# Reshaping a nanobody against an ERAP1-like domain

Our target is the ERAP1-like C-terminal domain-containing protein of Halocaridina rubra.

Target sequence, possibly a single domain of the protein: MNVYTSQRYMLDLIIPLYESTASQESYDNVQQQQLNTLATAWACGLGYDDCIEMAVNLYAKWMKDPDDISIINPNIKKTVYCTAIAEGGGKDWEFAWSKYLEAESSFERGKLLEAMGCTRNTEILHRYLEKAFTKGSRIKQMDALVVFYSVAKNVVGRDVAWNFLRQNGRSIYEQ

Starting nanobody, numbered sequentially along its chain: QVQLVESGGGLVQPGRSLRLSCAASGYSITGFRTAWYRQAPGKQRELVASITKNSIINYADSVKGRFTISRDNGKNTVYLQMNSLKPEDTAVYYCNVGAYLYWGQGTQVTVSS

In silico complex, binder last:
């Protein structure tokens, strides 16, 4: 089975699952909540329009009301952040950066750190890697590798990460 | 079997226009994000434009105001209208459907005097 056949099969499974779980106002148990988390991550990651538009709209609403922590359900925050940043531009990235600097929870910082690697703008990805590996950075030394892997797994980020590694290998090795 | 076939590339002078088309077969683009990417020699592949069914549209900053993405679900085709072409737009342009699901083989655009 080639990669395109496998991805199509996964999409046919995931879309009904996403639709079923996304419409619920609350979940009866942890398994249903975890199912929504999984289905949302795969549906958005595979380009299902309804998922992408949900994520972009929630993130835009949050940008307009930054102090409202209820806008984005906690179990889909990672997916919403990544998807919205991937579909957005510099303003969407900079909002995530400002929220990263403000975040009080290490879990929230982690989600934002990974999501900032989702941008499709390769210039931003390069600068993000530079931020992560610059001494005195607001990004902790241990978190610099999270930045690197988040960029490397991005469809447009693999070559950016590879070129950064080739140019800065000593610094990355010491981490 | 899903195929994405790009057309409309070529050699043009700076300031001219091209219209790229990407015809999908074996797969409906309805309900899925569609996009154009490009890769210049020695450079990373970059997003040029993307569009969803409710017209959430994203453009790279370098092409805003010059390029327009559109799609015709009835013809199962996505388009890229490229106006005011510059030498830095020279690249292979790839059609994409469903984020990473399906890619075309690409069409060459060369902008040179």
């Amino acid at each position: 089975m080639n990669v395109y056949t496998s991805q199509r099969y996964m999409l046919d499974l995931i879309i009904p699952l996403y639709e079923s779980t996304a419409s619920q106002e609350s979940y009866d148990n942890v398994q249903q909540q975890q199912l929504n988390t999984l289905a949302t991550a795969w549906a958005c990651g595979l380009g299902y329009d309804d998922c992408i538009e949900m994520a972009v709209n929630l993130y835009a609403k949050w940008m307009k009301d930054p102090d409202d922590i209820s806008i984005i359900n906690p179990n889909i925050k990672k997916t919403v952040y990544c998807t919205a940043i991937a579909e957005g531009g510099g303003k969407d990235w900079e909002f995530a950066w400002s929220k990263y600097l403000e975040a009080e929870s290490s879990f929230e910082r982690g989600k934002l750190l990974e999501a900032m690697g989702c941008t499709r703008n390769t210039e931003i990805l390069h600068r993000y890697l530079e931020k992560a590996f610059t001494k005195g950075s607001r990004i902790k030394q241990m978190d610099a590798l999270v930045v690197f892997y988040s960029v490397a797994k991005n469809v447009v980020g693999r070559d950016v990460a590879w070129n950064f590694l080739r140019q800065n290998g000593r610094s990355i090795y010491e981490q | 079997q899903v195929q994405l076939v790009e057309s409309g590339g070529g050699l043009v002078q700076p300031g001219r226009s091209l219209r790229l088309s990407c015809a999908a077969s074996g797969y409906s683009i309805t309900g899925f994000r569609t996009a154009w990417y490009r890769q210049a020699p020695g450079k990373q592949r970059e997003l040029v434009a993307s569009i969803t069914k409710n017209s959430i549209i994203n453009y790279a900053d370098s092409v805003k105001g010059r390029f327009t993405i559109s799609r015709d679900n009835g013809k199962n085709t996505v388009y890229l209208q490229m106006n005011s072409l510059k030498p830095e737009d020279t690249a292979v342009y790839y059609c994409n459907v469903g984020a990473y699901l399906y890619w075309g083989q690409g069409t060459q655009v060369t902008v040179s005097s």

Every structure and outcome we discuss comes from computational prediction, and none has been measured.

## 1. Y100W

We begin in the nanobody's CDR3, where Tyr100 rests against the target's Val155, and swap in tryptophan. Predicted binding is essentially unchanged. The indole hydrogen-bonds to the backbone of target Gly45 and leans on Leu46, which the binder's Leu101 now also touches. These gains seem only to offset losing Val155, and the starting design remains the incumbent.

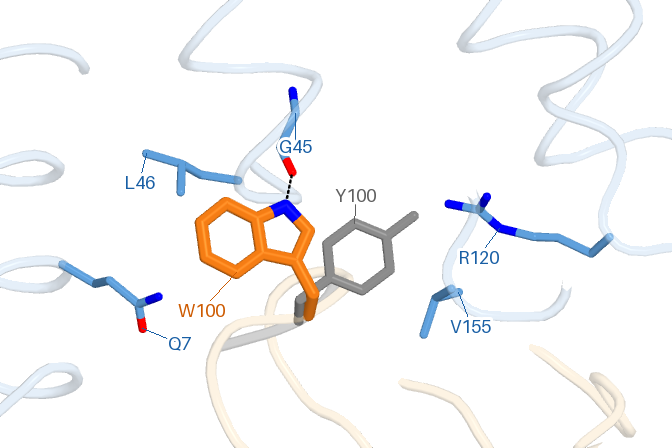
Y100W near target Gly45, Leu46 and Val155, with the old side chain gray, the new one orange and target residues blue. Here and below, any dashes link polar atoms that lie close in one sampled model; the description keeps to bonds found in a majority of the models.

## 2. S50Y

Ser50, in CDR2, just grazes the target's Glu87. Make it tyrosine, and we have a poorer predicted binder. The complex cannot be modelled reliably, so we can only suspect that the ring needs more room than this spot offers.

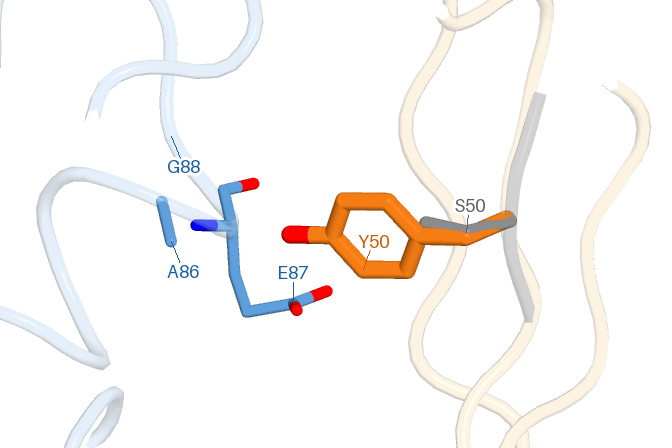
S50Y laid onto the incumbent's pose, beside target Ala86, Glu87 and Gly88.

## 3. K53E

Now we reverse a charge in CDR2. Lys53 forms a salt bridge with target Asp50, lies against Asp49 and hydrogen-bonds to it through its backbone. Glutamate here is predicted to diminish binding. Its placement is uncertain, but an acid facing two aspartates would plausibly turn attraction into repulsion.

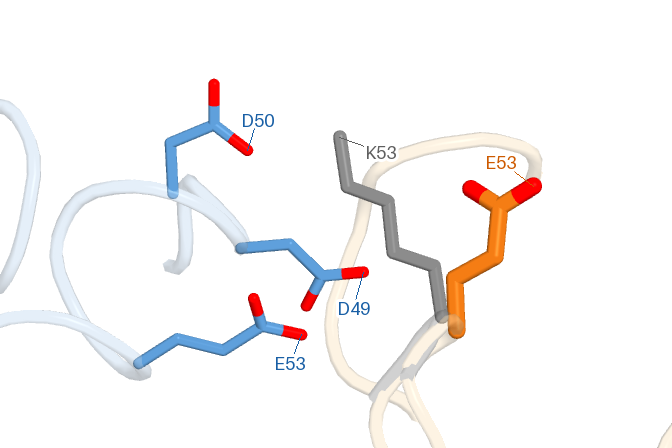
K53E with target Asp49, Asp50 and Glu53.

## 4. R33Q

In CDR1, Arg33 makes backbone hydrogen bonds to the target's Gly47 and Asp49. Its side chain touches Ile52 and forms a salt bridge with Glu87, close to the target's Arg120. With glutamine, the modelled interaction gets much stronger, and we have a new incumbent.

Gln33 keeps the backbone bonds and the Ile52 contact, and hydrogen-bonds to Glu87. The binder's Tyr37 and Ser50 now hydrogen-bond to Arg120, and its Tyr27 reaches target Leu11. Removing a positive charge probably lets Arg120 settle against the nanobody, which seems worth more than the salt bridge.

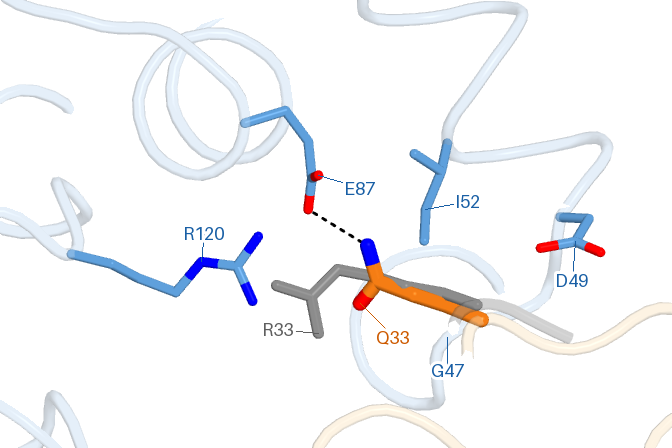
R33Q among target Gly47, Asp49, Ile52, Glu87 and Arg120.

## 5. N54R

Asn54, in CDR2, sits against target Glu53 and hydrogen-bonds to it through both backbone and side chain. Swapping in arginine gives a poorer predicted binder. Yet it forms a salt bridge with Glu53, while the binder's Gln44 and Ala99 gain contacts with target Val160 and Leu46. Perhaps the short amide's hydrogen bond fits better than a long, flexible ion pair.

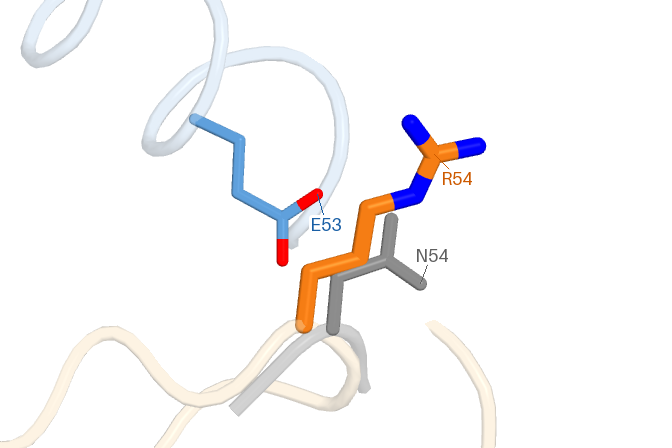
N54R beside target Glu53.

## 6. N58K

Further along CDR2, Asn58 hydrogen-bonds to the backbone of the target's Ala86 and Glu87. We try lysine, and the modelled interaction gets far weaker, with no dependable arrangement of the chains. Lysine probably cannot reproduce the amide's bonds, and it may bring positive charge back toward target Arg120.

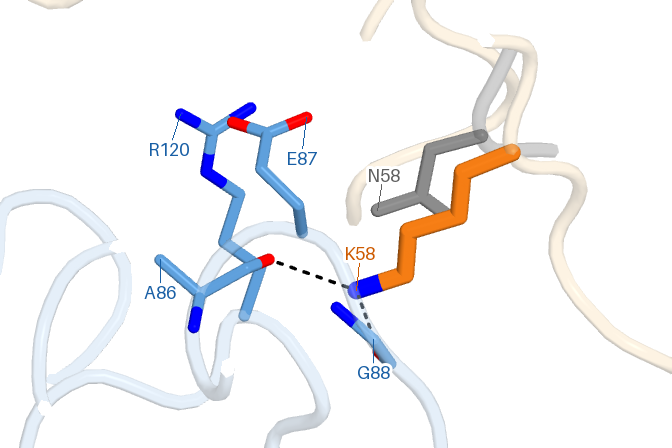
N58K with target Ala86, Glu87, Gly88 and Arg120.

## 7. Y27K

Tyr27, in CDR1, lies against the target's Leu11. Lysine in its place is predicted to diminish binding sharply. We have no trustworthy structure to inspect, but target Arg8 is nearby, so repulsion between positive charges is a reasonable guess.

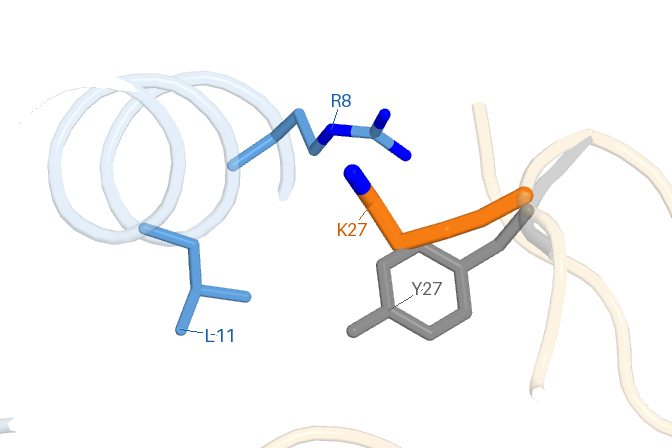
Y27K superimposed on the incumbent's pose, near target Arg8 and Leu11.

## 8. T52H

Thr52, in CDR2, nestles against target Asp49 and Glu53 and hydrogen-bonds to the latter. The histidine design is a much poorer predicted binder. Its binding mode is unresolved; the ring may be too bulky for a place where a small hydroxyl fits neatly.

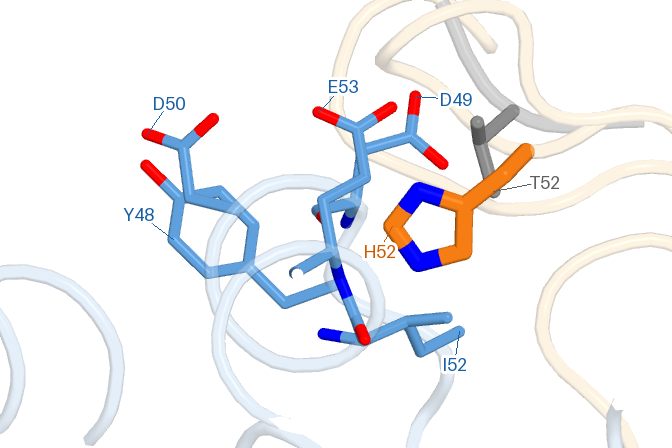
T52H set onto the incumbent's pose, among target Tyr48, Asp49, Asp50, Ile52 and Glu53.

## 9. N54D

Back to Asn54 and its hydrogen bonds with target Glu53, this time with aspartate, which has nearly the same shape. The modelled interaction weakens greatly, and the docking becomes uncertain. The likely cause is that a hydrogen-bond donor has become a negative charge facing an acidic patch.

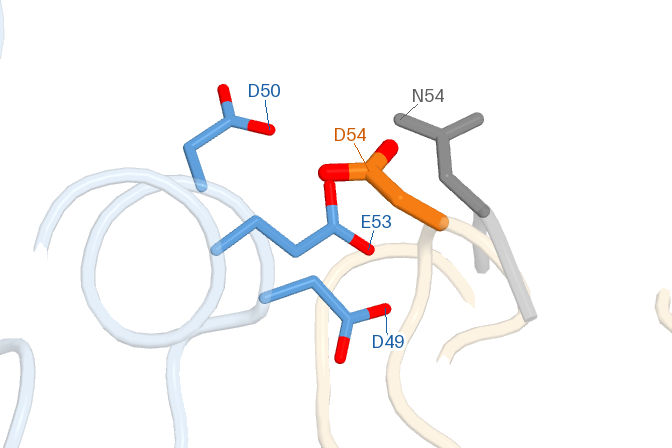
N54D overlaid on the incumbent's pose, with target Asp49, Asp50 and Glu53.

## 10. S50G

In the incumbent, Ser50 hydrogen-bonds to the target's Arg120. What happens if we strip it down to glycine? The swap is predicted to diminish binding severely, and no reliable complex emerges. Glycine removes the hydroxyl and may loosen the strand. Together with the tyrosine design, this suggests a preference for something small and polar.

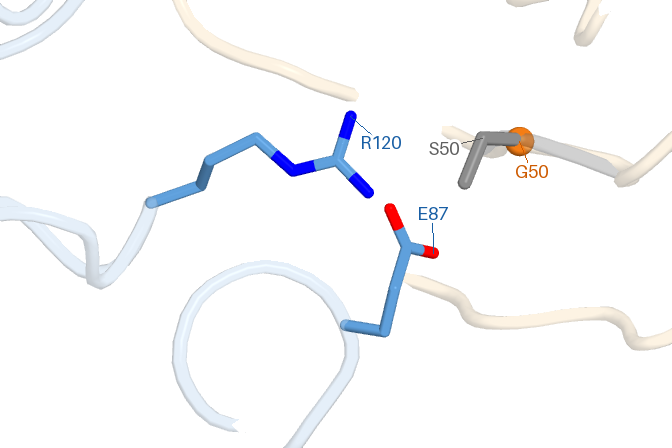
S50G placed on the incumbent's pose, near target Glu87 and Arg120.

## 11. Q33M

Gln33 touches target Ile52 and hydrogen-bonds to Glu87, while its backbone holds Gly47 and Asp49. Methionine, similar in length but nonpolar, makes a far poorer predicted binder. The backbone bonds survive, but the side chain loses Ile52 and merely rests on Glu87. So neutrality alone seems insufficient: the polar amide probably matters too.

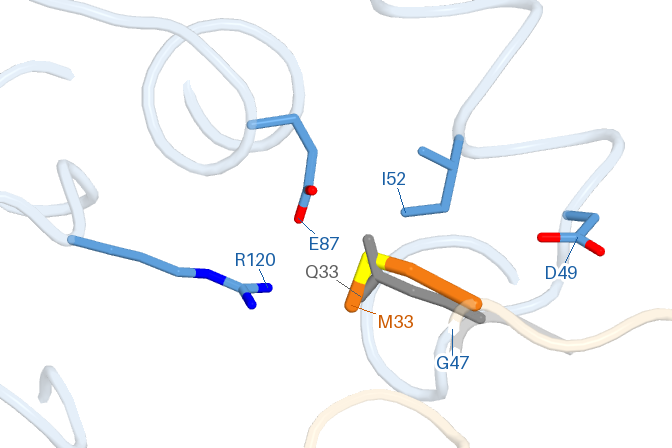
Q33M among target Gly47, Asp49, Ile52, Glu87 and Arg120.

## 12. Y100L

We return to Tyr100, which leans on target Val155, and try leucine. The modelled interaction gets weaker. Leu100 finds no consistent partner, and the binder's Ser50 loses its hydrogen bond to target Arg120. Since tryptophan was tolerated, this position may need the reach of a large aromatic ring.

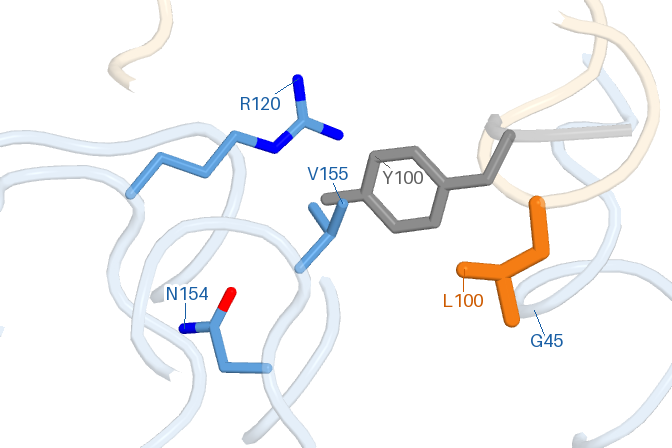
Y100L with target Gly45, Arg120, Asn154 and Val155.

## 13. Y27L

Next, leucine replaces Tyr27, the binder residue resting on target Leu11. This is predicted to diminish binding. Leu27 only brushes the target's Arg8, and the binder's Phe32 loses contact with target Tyr48. A purely hydrophobic side chain may be a poor neighbour for that arginine.

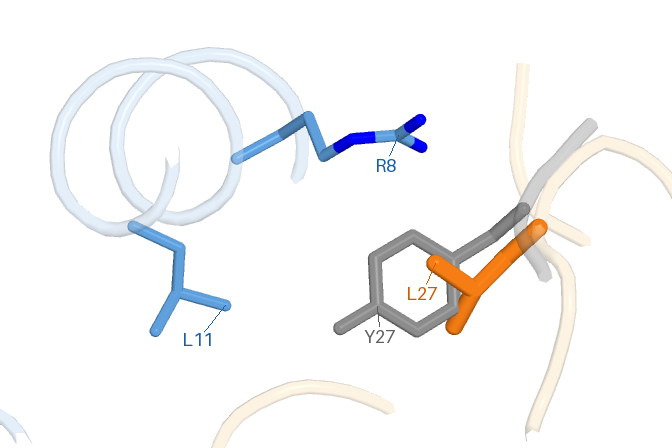
Y27L near target Arg8 and Leu11.

## 14. Y27Q

Staying with Tyr27 and its contact with target Leu11, we try glutamine. This design is a better predicted binder and becomes the incumbent. Like leucine, Gln27 gives up Leu11 and only skims Arg8, so the contacts don't explain the gain. Possibly a neutral, polar group suits this edge of the interface.

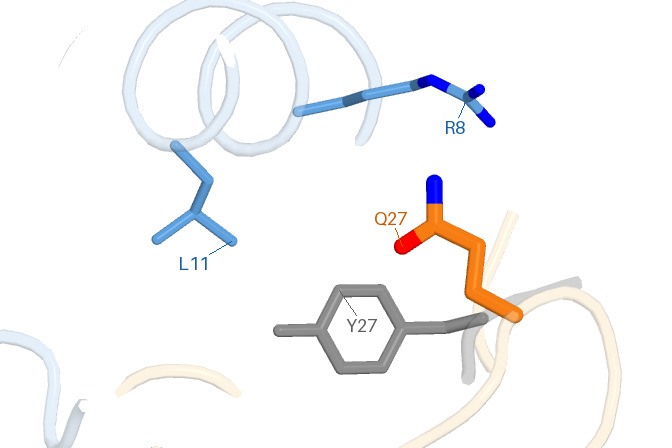
Y27Q near target Arg8 and Leu11.

## 15. N54K

Asn54 still hydrogen-bonds to target Glu53, and now we offer lysine. The modelled interaction gets weaker. Lys54 keeps the backbone bond and stays against Glu53, but the side-chain bond goes. The binder's Gln33 gains contact with target Gly47, while its Lys53 loses the salt bridge to Asp50. With arginine and aspartate also trailing, a short, neutral donor looks like the better match.

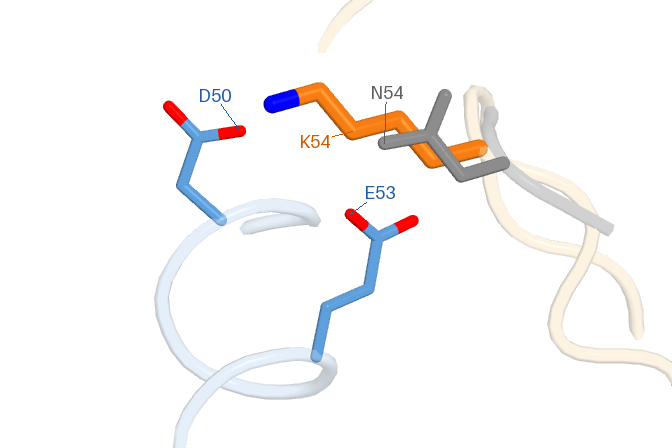
N54K beside target Asp50 and Glu53.

## 16. A99G

Ala99, in CDR3, makes only glancing contact with the target's Gly45, Leu46 and Gly47. Removing its methyl group is predicted to diminish binding greatly. Glycine grazes the same residues, so the contacts offer little explanation. Extra flexibility in this short loop is one possibility.

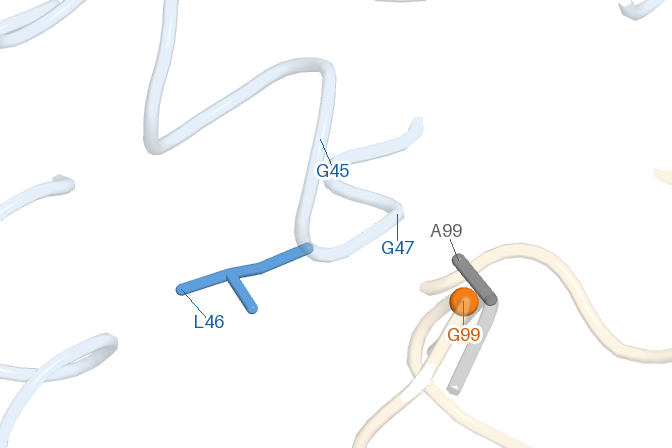
A99G next to target Gly45, Leu46 and Gly47.

## 17. F32T

Phe32, in CDR1, covers the target's Leu11, Ile15 and Tyr48, and its backbone hydrogen-bonds to Asp49. With threonine we get a far poorer predicted binder, whose position on the target is uncertain. A short, polar, branched side chain probably serves this hydrophobic patch badly.

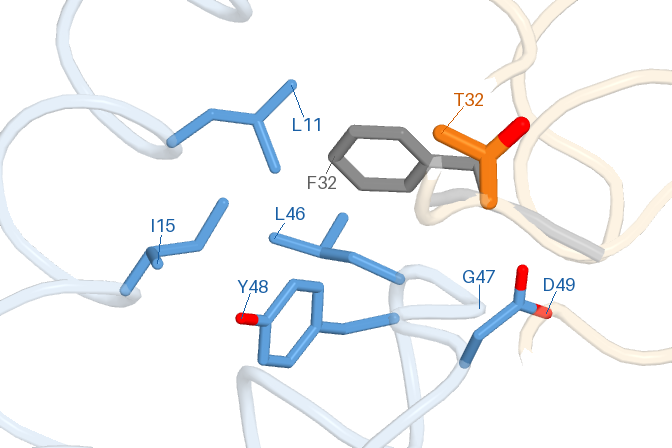
F32T laid onto the incumbent's pose, with target Leu11, Ile15, Tyr48 and Asp49.

## 18. F32L

Again we take Phe32, lying across target Leu11, Ile15 and Tyr48, and swap in leucine. This is predicted to boost binding, and it becomes the incumbent. Leu32 retains Leu11 and the backbone bond to Asp49 but lets go of Ile15 and Tyr48, and the binder's Gln44 loses target Val160. Lost contacts hardly explain a gain; leucine may fit more comfortably while staying hydrophobic.

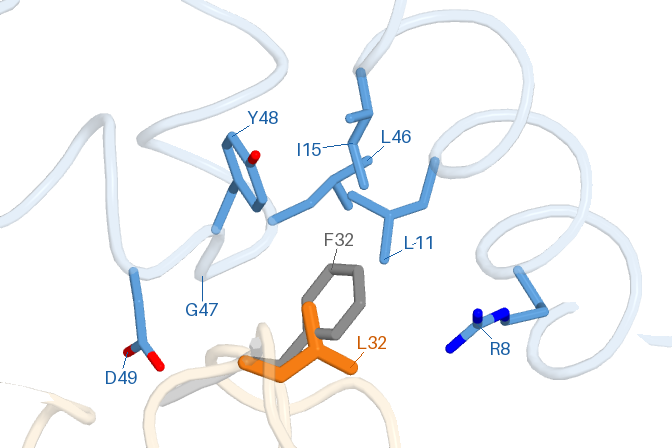
F32L with target Leu11, Ile15, Tyr48 and Asp49.

## What this target wants

The best design carries Y27Q/F32L/R33Q. It is a far better predicted binder than the start, and its interface is modelled with confidence.

Final sequence: QVQLVESGGGLVQPGRSLRLSCAASGQSITGLQTAWYRQAPGKQRELVASITKNSIINYADSVKGRFTISRDNGKNTVYLQMNSLKPEDTAVYYCNVGAYLYWGQGTQVTVSS

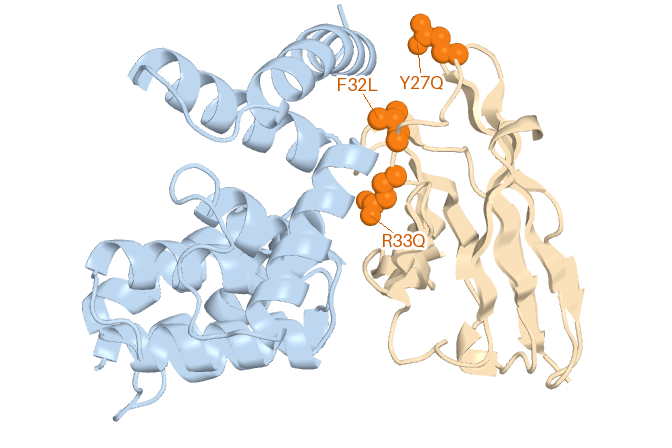
The final complex, with the target pale blue, the binder pale orange and the changed side chains as orange spheres.

At the heart of the modelled interface is the target's acidic stretch of Asp49, Asp50 and Glu53. The binder's residues 31 to 33 grip Asp49 through their backbones, and its framework Arg71 adds a salt bridge. Facing this stretch, the predictions favor a small hydroxyl at binder position 52, a positive lysine at 53 and a neutral amide at 54.

Around the target's Glu87 and Arg120, they favor uncharged hydrogen bonders: Gln33, Ser50 and Asn58, with framework Tyr37 also bonding to Arg120. Near target Leu11, they favor a medium-sized hydrophobe at binder position 32 and a neutral, polar glutamine at 27. In CDR3, they favor keeping Ala99, by target Leu46, and a large aromatic at 100.

The predictions argue against acids at binder positions 53 and 54, positive charge at 27, 33, 54 and 58, rings at 50 and 52, and glycine at 50 and 99. Above all, they favor matching each side chain to its whole neighbourhood, even when that means giving up a salt bridge or some contact.